The target is a bacterial MIP18 family-like domain-containing protein: MKQFVPLKLDDSENHEKPVQQELPPSDAPVVDRIIANIKTVYDPEIPVDIFSLGLIYSVRFYEETKKAEVVMTLTSPGCFAAGMIPGQVEQKVLEVPEVETVHVELTFDPPWDKSMMSEAAKLELGFW

Starting antibody Fv, each chain numbered sequentially: VH: QVQLVESGPGRVKPSQTLSLTCTVSGDSLSIIAVKWNWIRQPAGKELEWIGRINSTGSTSYNPSLKSRVTISVDRSKNEFSLTLNSVTAADTAVYFCGRARVFRGLEYWGQGTLVTVSS VL: AIQMTQSPSTLSASVGDRVTITCRASQDINNWLAWYQQKPGKAPKLLIYDVSKLQSGVPTRFSGSGSGTEFTLTISSLQPDDFASYYCQQDYYGTTFGRGTKVEIK

This is the structural model for those sequences.
Amino acid sequence: MKQFVPLKLDDSENHEKPVQQELPPSDAPVVDRIIANIKTVYDPEIPVDIFSLGLIYSVRFYEETKKAEVVMTLTSPGCFAAGMIPGQVEQKVLEVPEVETVHVELTFDPPWDKSMMSEAAKLELGFW
Amino acid sequence: QVQLVESGPGRVKPSQTLSLTCTVSGDSLSIIAVKWNWIRQPAGKELEWIGRINSTGSTSYNPSLKSRVTISVDRSKNEFSLTLNSVTAADTAVYFCGRARVFRGLEYWGQGTLVTVSS
Amino acid sequence: AIQMTQSPSTLSASVGDRVTITCRASQDINNWLAWYQQKPGKAPKLLIYDVSKLQSGVPTRFSGSGSGTEFTLTISSLQPDDFASYYCQQDYYGTTFGRGTKVEIK
């Protein structure tokens, strides 16, 4: 995620429209499997996955060190229940076998905005 | 038409537990895009947000009240409830329930119920 | 915790007056700001959300402006129905209401 705009998956529209998320095959690129695990994390106040909310700005995996780096935000810094989300992201990223360490950076620069949500999330929440 | 109605005892003794219920009609507590709130207002004073609960049962509380507050939902009755423990005279207020769509204000309010804490 | 400073605390005005109420946040609240009207013995009524967006059914004489930490509610021509208390509310750092502005008949 360059300039910290929400990471978007081109393939989110190419699937045969699964009703719920399916995990990628075990031979998929590590970053794709990291993102799939991140998609299992939900905002506690807005029950939509954090990737569809546009909370993930960047995901990187370094082969030499087996380190993952995730840059993310929250919908607002004052969301009491959402303060647990970075820890949940860390846990889900560590479930990918190739990942030995993870660093999750929380930033509000740029601050999150409703326009960062996926089109599907906007429709589900009644935003146009 | 969405309507919210608070119910519960009008008087609670000090050190006891205040319990209120908000009955919701014209809308479902399962709507993903809304949050269900409790707010109070002592006579002649400012509004104080108590907390809220969403469609999945996730709660958020005012830090000044968090140690004493529980908000819960009963989907079968389309109700959500407030419990406030160890009350004092400072908890005397009009209590409102309210509905807010995510990223918007509190667009629906109950009429409010006065709760007096006295011996 | 965010402090919401509302001014004036009381305002005397006549029908037809232009009324301005200000609300200042102790930190930038990313425009997560709403305005409410409350009449005695009644629940508050949402007027404006996102600083300037008028809630459905609210008369167009109400408007909101501002950004960052400074926000204003304006009533362009005060009507008899507008004598009430007005509250701002931020929702970026938890939820905090201003202390209110009572608009009274002069």
């Amino acid at each position: 995620m360059k300039q910290f705009v929400p990471l978007k998956l081109d393939d989110s529209e190419n699937h045969e429209k699964p009703v719920q998320q399916e995990l990628p095959p075990s031979d998929a690129p590590v970053v794709d499997r990291i993102i799939a695990n991140i998609k299992t994390v939900y905002d506690p106040e807005i029950p939509v996955d954090i990737f569809s909310l546009g909370l993930i700005y960047s995901v990187r995996f370094y082969e030499e060190t087996k380190k993952a780096e995730v840059v993310m935000t929250l919908t607002s810094p004052g969301c009491f229940a959402a303060g647990m989300i970075p820890g949940q992201v860390e846990q889900k990223v560590l479930e990918v076998p190739e990942v030995e360490t993870v660093h999750v950076e929380l930033t509000f620069d740029p601050p999150w905005d409703k326009s960062m949500m996926s089109e599907a999330a906007k429709l589900e929440l009644g935003f146009w | 038409q969405v309507q919210l109605v608070e119910s519960g005892p009008g008087r609670v003794k000090p050190s006891q537990t205040l319990s209120l219920t908000c009955t919701v009609s014209g809308d479902s507590l399962s709507i993903i895009a809304v949050k269900w709130n409790w707010i109070r207002q002592p006579a002649g004073k400012e509004l104080e947000w108590i907390g809220r609960i969403n469609s999945t049962g996730s709660t958020s509380y005012n830090p000044s009240l968090k140690s004493r507050v529980t908000i819960s939902v009963d989907r079968s009755k389309n109700e959500f409830s407030l419990t406030l423990n160890s009350v004092t005279a400072a908890d005397t207020a009009v209590y409102f329930c309210g509905r807010a769509r995510v990223f918007r204000g509190l667009e629906y309010w109950g009429q409010g119920t006065l709760v007096t804490v006295s011996s | 915790a965010i402090q919401m400073t509302q001014s004036p605390s009381t305002l005397s005005a006549s029908v037809g007056d232009r009324v301005t109420i200000t609300c200042r946040a102790s930190q930038d609240i990313n425009n997560w700001l709403a305005w409410y009207q409350q009449k005695p013995g009644k629940a508050p009524k949402l007027l404006i959300y996102d600083v300037s967006k008028l809630q459905s059914g609210v008369p167009t004489r109400f408007s909101g402006s501002g950004s960052g930490t400074e926000f204003t509610l304006t009533i362009s021509s005060l009507q008899p129905d507008d004598f009430a208390s007005y509250y701002c509310q931020q929702d970026y750092y938890g939820t905090t209401f201003g202390r209110g502005t009572k608009v009274e008949i002069k």

All structures and binding outcomes here are computed predictions, not measurements.

Step 1. Heavy-chain K35 forms a salt bridge with target E45, and heavy-chain S60 hydrogen-bonds to the same glutamate. How would you describe the impact of K35→H with S60→L on binding?

Prediction: Negligible, most likely, so the starting design remains the running best. Both new residues lie against target E45, and H35 hydrogen-bonds to its backbone. Heavy-chain V102 also reaches target I46. These contacts may offset the lost bonds.

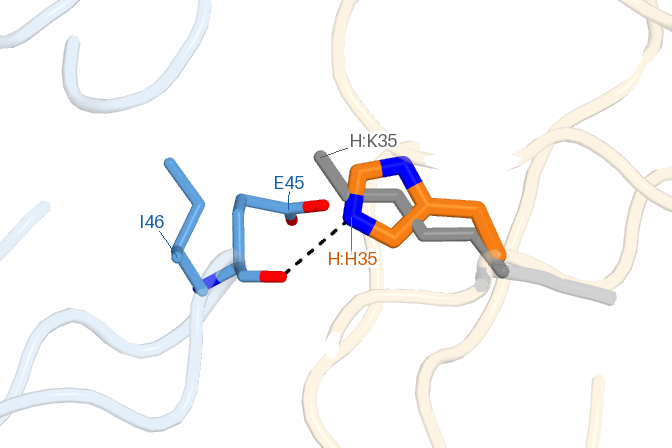
Heavy-chain K35→H beside target E45 and I46, with the old side chain gray, the new one orange and target residues blue. Throughout, dashed lines are the polar contacts of just the one model drawn; some don't hold up in repeat predictions, and the text doesn't count them.

Step 2. Heavy-chain N54 hydrogen-bonds to the backbone of target P44 and E45, while heavy-chain F103 nestles among target I46, W112, K114, M117 and F127. Could you tell me whether the N54→L, F103→D variant loses or gains affinity?

Prediction: It loses a great deal, and no reliable bound arrangement emerges. Leucine's side chain cannot hydrogen-bond, and aspartate brings charge into a largely hydrophobic pocket. Either could be responsible.

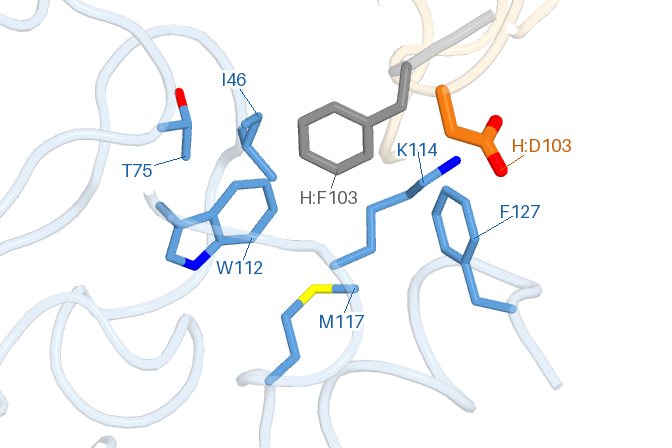
Heavy-chain F103→D, overlaid on the earlier pose, among target I46, W112, M117 and F127.

Step 3. Heavy-chain T56 rests on target P47, and light-chain W32 covers target T75, S76 and W112. Is T56→F with W32→R likely to strengthen binding?

Prediction: No, it probably weakens it sharply, leaving the antibody's placement uncertain. Arginine may be a poor substitute for tryptophan's broad ring, or phenylalanine may crowd the proline.

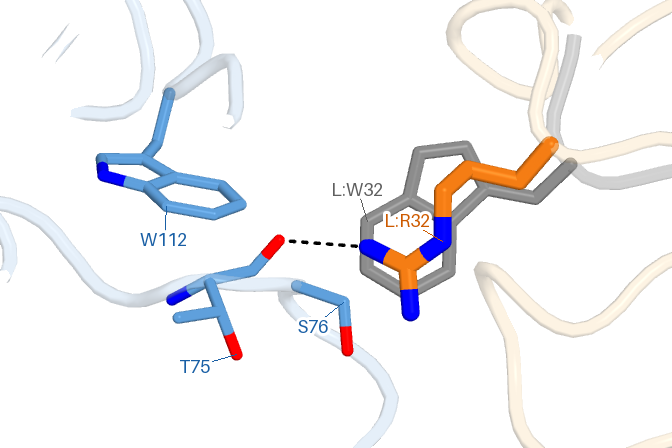
Light-chain W32→R beside target T75, S76 and W112.

Step 4. Heavy-chain S58, in CDR-H2, touches target P44 and hydrogen-bonds to its backbone. Might the S58→T variant be expected to bind more poorly?

Prediction: No; it should bind better, and it becomes the running best. Threonine keeps both interactions, although heavy-chain S60 loses its bond to target E45. The added methyl group may improve the fit while preserving the hydroxyl.

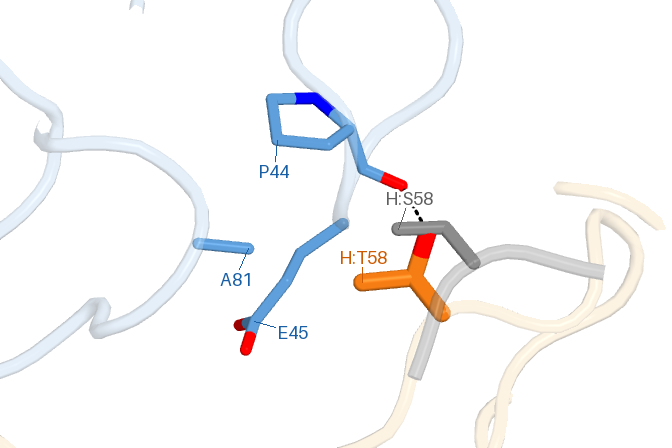
Heavy-chain S58→T beside target P44, E45 and A81.

Step 5. In CDR-H1, heavy-chain S30 has no lasting target contact, while K35 pairs with target E45. What impact would S30→D with K35→Q have on binding?

Prediction: Positive, most likely, and both swaps are carried forward. D30 still makes no stable contact, and Q35 only grazes target E45. The salt bridge appears dispensable, but the contacts do not explain the gain.

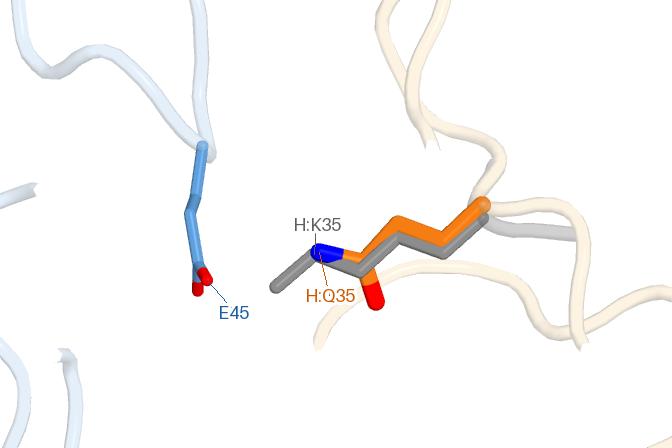
Heavy-chain K35→Q beside target E45.

Step 6. Heavy-chain T56 and T58 meet target P47 and P44 respectively, and heavy-chain V102 brushes target I46, L125 and F127. Light-chain N30 touches target P111 and hydrogen-bonds to the W112 backbone. Does combining T56→I, T58→S, V102→L and N30→S lose or gain affinity?

Prediction: It loses substantially. I56 and S58 keep their predecessors' contacts and L102 leans on target I46, but light-chain S30 disengages. That loss and the reversal of step 4 plausibly both contribute.

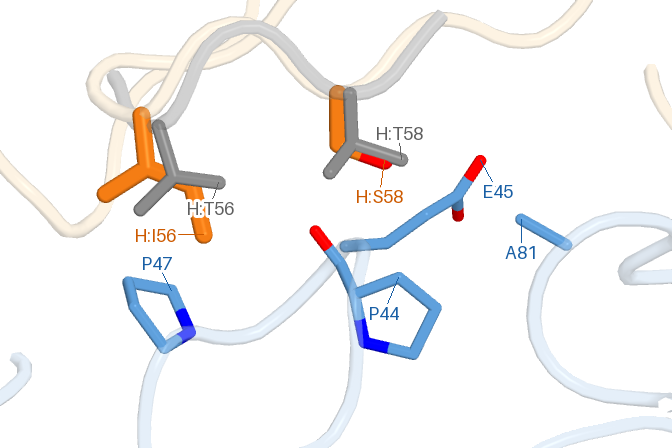
Heavy-chain T58→S and T56→I beside target P44, E45, P47 and A81.

Step 7. Heavy-chain T58 and R101 hydrogen-bond to the target backbone at P44 and L125 respectively, and heavy-chain F103 fills the hydrophobic pocket. Light-chain Y92 lies along target S76 and P77. Are T58→S, R101→W, F103→K and Y92→S together likely to strengthen binding?

Prediction: No, they probably weaken it greatly, and the complex cannot be modelled with confidence. Removing two aromatic rings and burying a charge are plausible causes, though no swap is isolated.

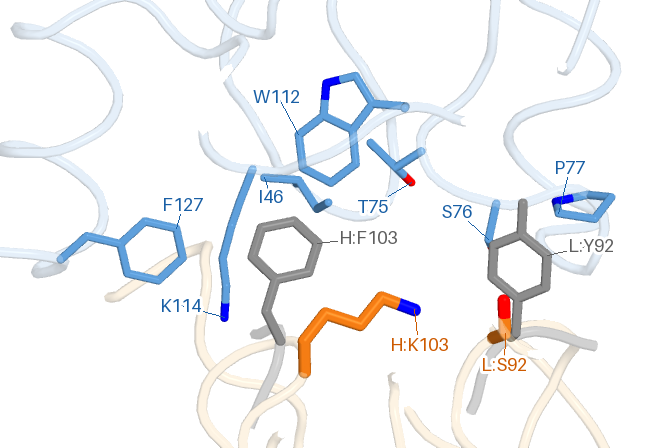
Heavy-chain F103→K and light-chain Y92→S, overlaid on the earlier pose, near target I46, S76, P77, W112 and F127.

Step 8. Heavy-chain T56 contacts target P47, and heavy-chain T58 bonds to the backbone of target P44. Might the T56→I, T58→L variant bind more poorly?

Prediction: Yes, much poorer binding is expected. L58 still touches target P44 but loses the hydrogen bond, I56 leaves P47 and merely skims P44, and heavy-chain I32 loses target E124. The missing hydroxyl at position 58 probably matters.

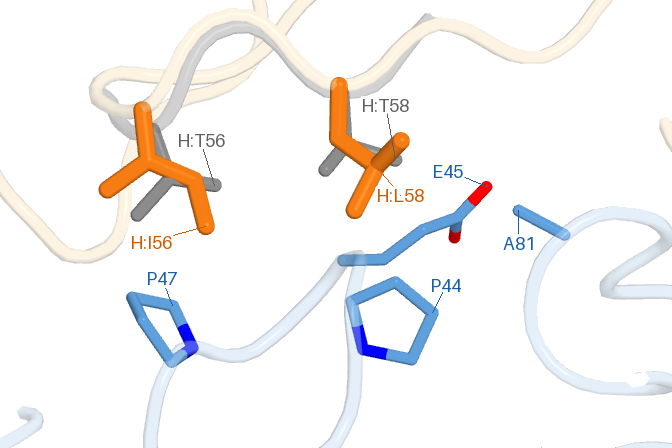
Heavy-chain T58→L and T56→I beside target P44, E45, P47 and A81.

Step 9. Heavy-chain T56 sits on target P47, while light-chain N30 engages target P111 and the W112 backbone. How would you describe the impact of T56→I with N30→R?

Prediction: Negligible, most likely, so neither is kept. I56 contacts target P44 and P47, while R30 keeps target P111 and trades the backbone bond for a salt bridge with D113. Heavy-chain I32 and P63 lose target P47 and F80 respectively, perhaps cancelling those gains. Isoleucine at 56 thus seems tolerable in some combinations.

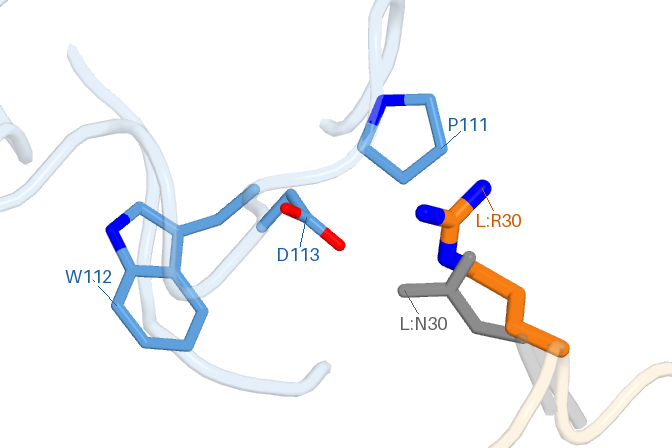
Light-chain N30→R beside target P111, W112 and D113.

Step 10. Heavy-chain R101 bonds to the backbone of target L125. Light-chain Y92 covers target S76 and P77, its own backbone bonding to S76 and G78. Could you tell me whether the R101→W, Y92→Q variant loses or gains affinity?

Prediction: It loses heavily, with no dependable binding geometry. Tryptophan may fail to reproduce arginine's hydrogen bond, and glutamine lacks a ring to set against proline.

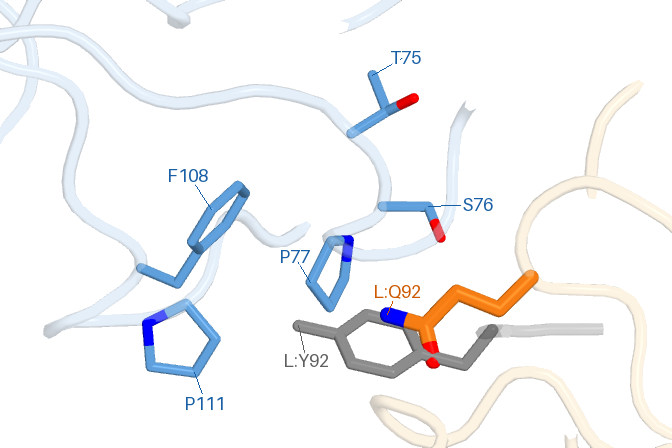
Light-chain Y92→Q near target T75, S76, P77, F108 and P111.

Step 11. Heavy-chain T56 touches target P47, heavy-chain V102 borders the pocket that F103 fills, and light-chain N30 meets target P111 and W112. Are T56→D, V102→L, F103→T and N30→D together likely to strengthen binding?

Prediction: No, they probably weaken it severely, and no trustworthy complex results. Threonine likely underfills the pocket, while the aspartates may be costly to bury against prolines.

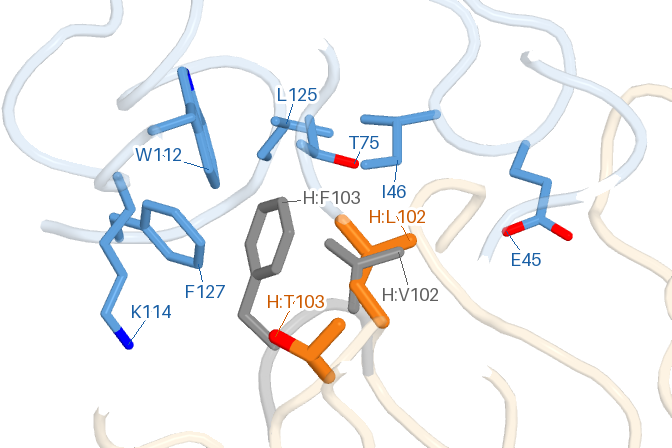
Heavy-chain F103→T and V102→L, overlaid on the earlier pose, near target I46, W112, L125 and F127.

Step 12. Heavy-chain Y61 lightly contacts target F80, and light-chain Y92 rests against target S76 and P77. Might the Y61→W, Y92→R variant bind more poorly?

Prediction: Yes, poorer binding is expected. W61 makes no lasting contact, and R92 retains only its backbone bond to target S76. Light-chain N30 loses target P111 and W112, and light-chain W32 loses target S76, although heavy-chain S60 regains target E45. The tyrosine may help position its neighbours.

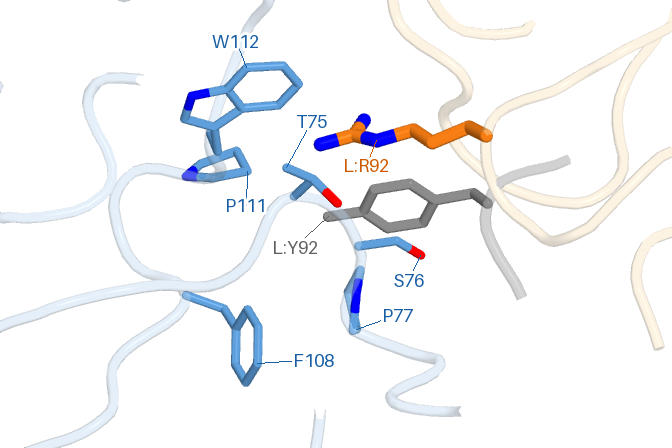
Light-chain Y92→R near target S76, P77, P111 and W112.

Step 13. In CDR-H3, heavy-chain V102 skims target I46, L125 and F127, while heavy-chain F103 presses against target I46, W112, M117 and F127. What impact would V102→I with F103→L have?

Prediction: Negative, most likely. I102 contacts target I46, and L103 reaches target W112, K114 and F127 but misses I46 and M117. This suggests that the pocket rewards a ring's size and shape as well as hydrophobicity.

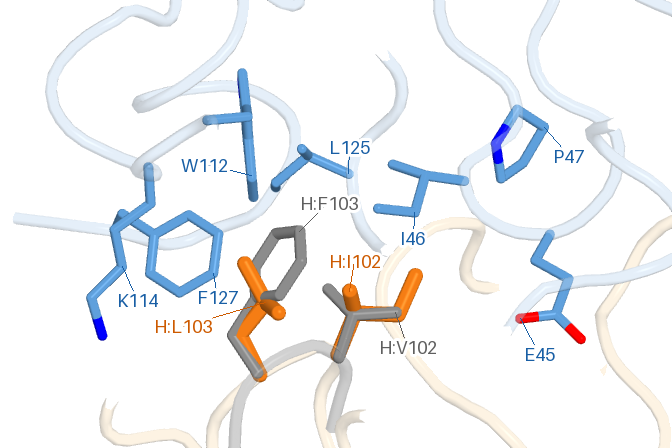
Heavy-chain F103→L and V102→I near target I46, W112, K114, L125 and F127.

Step 14. Heavy-chain I31 and L106 and light-chain N31 have no stable target contacts, while light-chain N30 engages target P111 and the W112 backbone. Does combining I31→N, L106→I, N30→R and N31→D lose or gain affinity relative to the running best?

Prediction: It gains a great deal, and all four swaps are kept. R30 preserves both contacts, and heavy-chain V102 settles against target L125. Light-chain D31 sits near target D113, a normally repulsive pairing that R30 might soften. The contacts do not clearly explain the gain, and N30→R brought no net benefit alongside T56→I in step 9, so no single swap earns the credit.

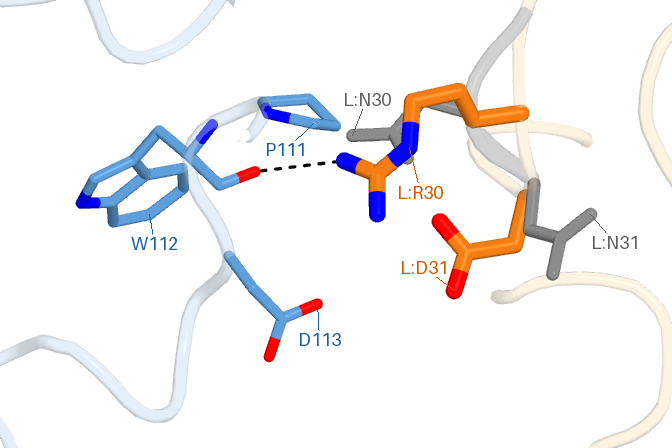
Light-chain N30→R and N31→D beside target P111, W112 and D113.

The overall best design, predicted to bind far better than the start, carries heavy-chain S30→D, I31→N, K35→Q, S58→T and L106→I, plus light-chain N30→R and N31→D: VH: QVQLVESGPGRVKPSQTLSLTCTVSGDSLDNIAVQWNWIRQPAGKELEWIGRINSTGTTSYNPSLKSRVTISVDRSKNEFSLTLNSVTAADTAVYFCGRARVFRGIEYWGQGTLVTVSS VL: AIQMTQSPSTLSASVGDRVTITCRASQDIRDWLAWYQQKPGKAPKLLIYDVSKLQSGVPTRFSGSGSGTEFTLTISSLQPDDFASYYCQQDYYGTTFGRGTKVEIK

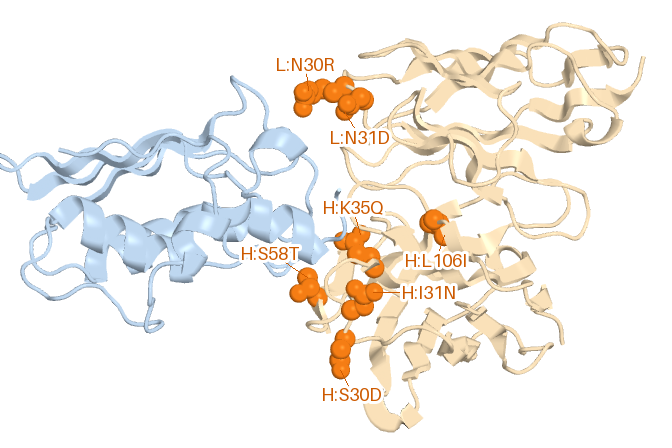
The final complex, with the target pale blue, the binder pale orange and side chains that differ from the start as orange spheres.

Against this target, the predictions favor three aromatic anchors: heavy-chain F103 in the pocket lined by target I46, W112, M117 and F127, and light-chain W32 and Y92 along target T75 to P77. They also favor hydrogen bonds to the target backbone, from heavy-chain N54 and T58 to the P44–E45 loop, heavy-chain R101 to L125, and asparagine or arginine at light-chain 30 to W112. Heavy-chain R52 and light-chain D50 supply salt bridges to target E45 and K114 respectively, while heavy-chain 35 needs no charge.

The predictions disfavor charged or smaller residues at the aromatic anchors, and hydrophobic replacements for the backbone-bonding side chains. Only the preference for threonine over serine at heavy-chain 58 comes from a lone swap; the rest is inferred from combinations and modelled contacts.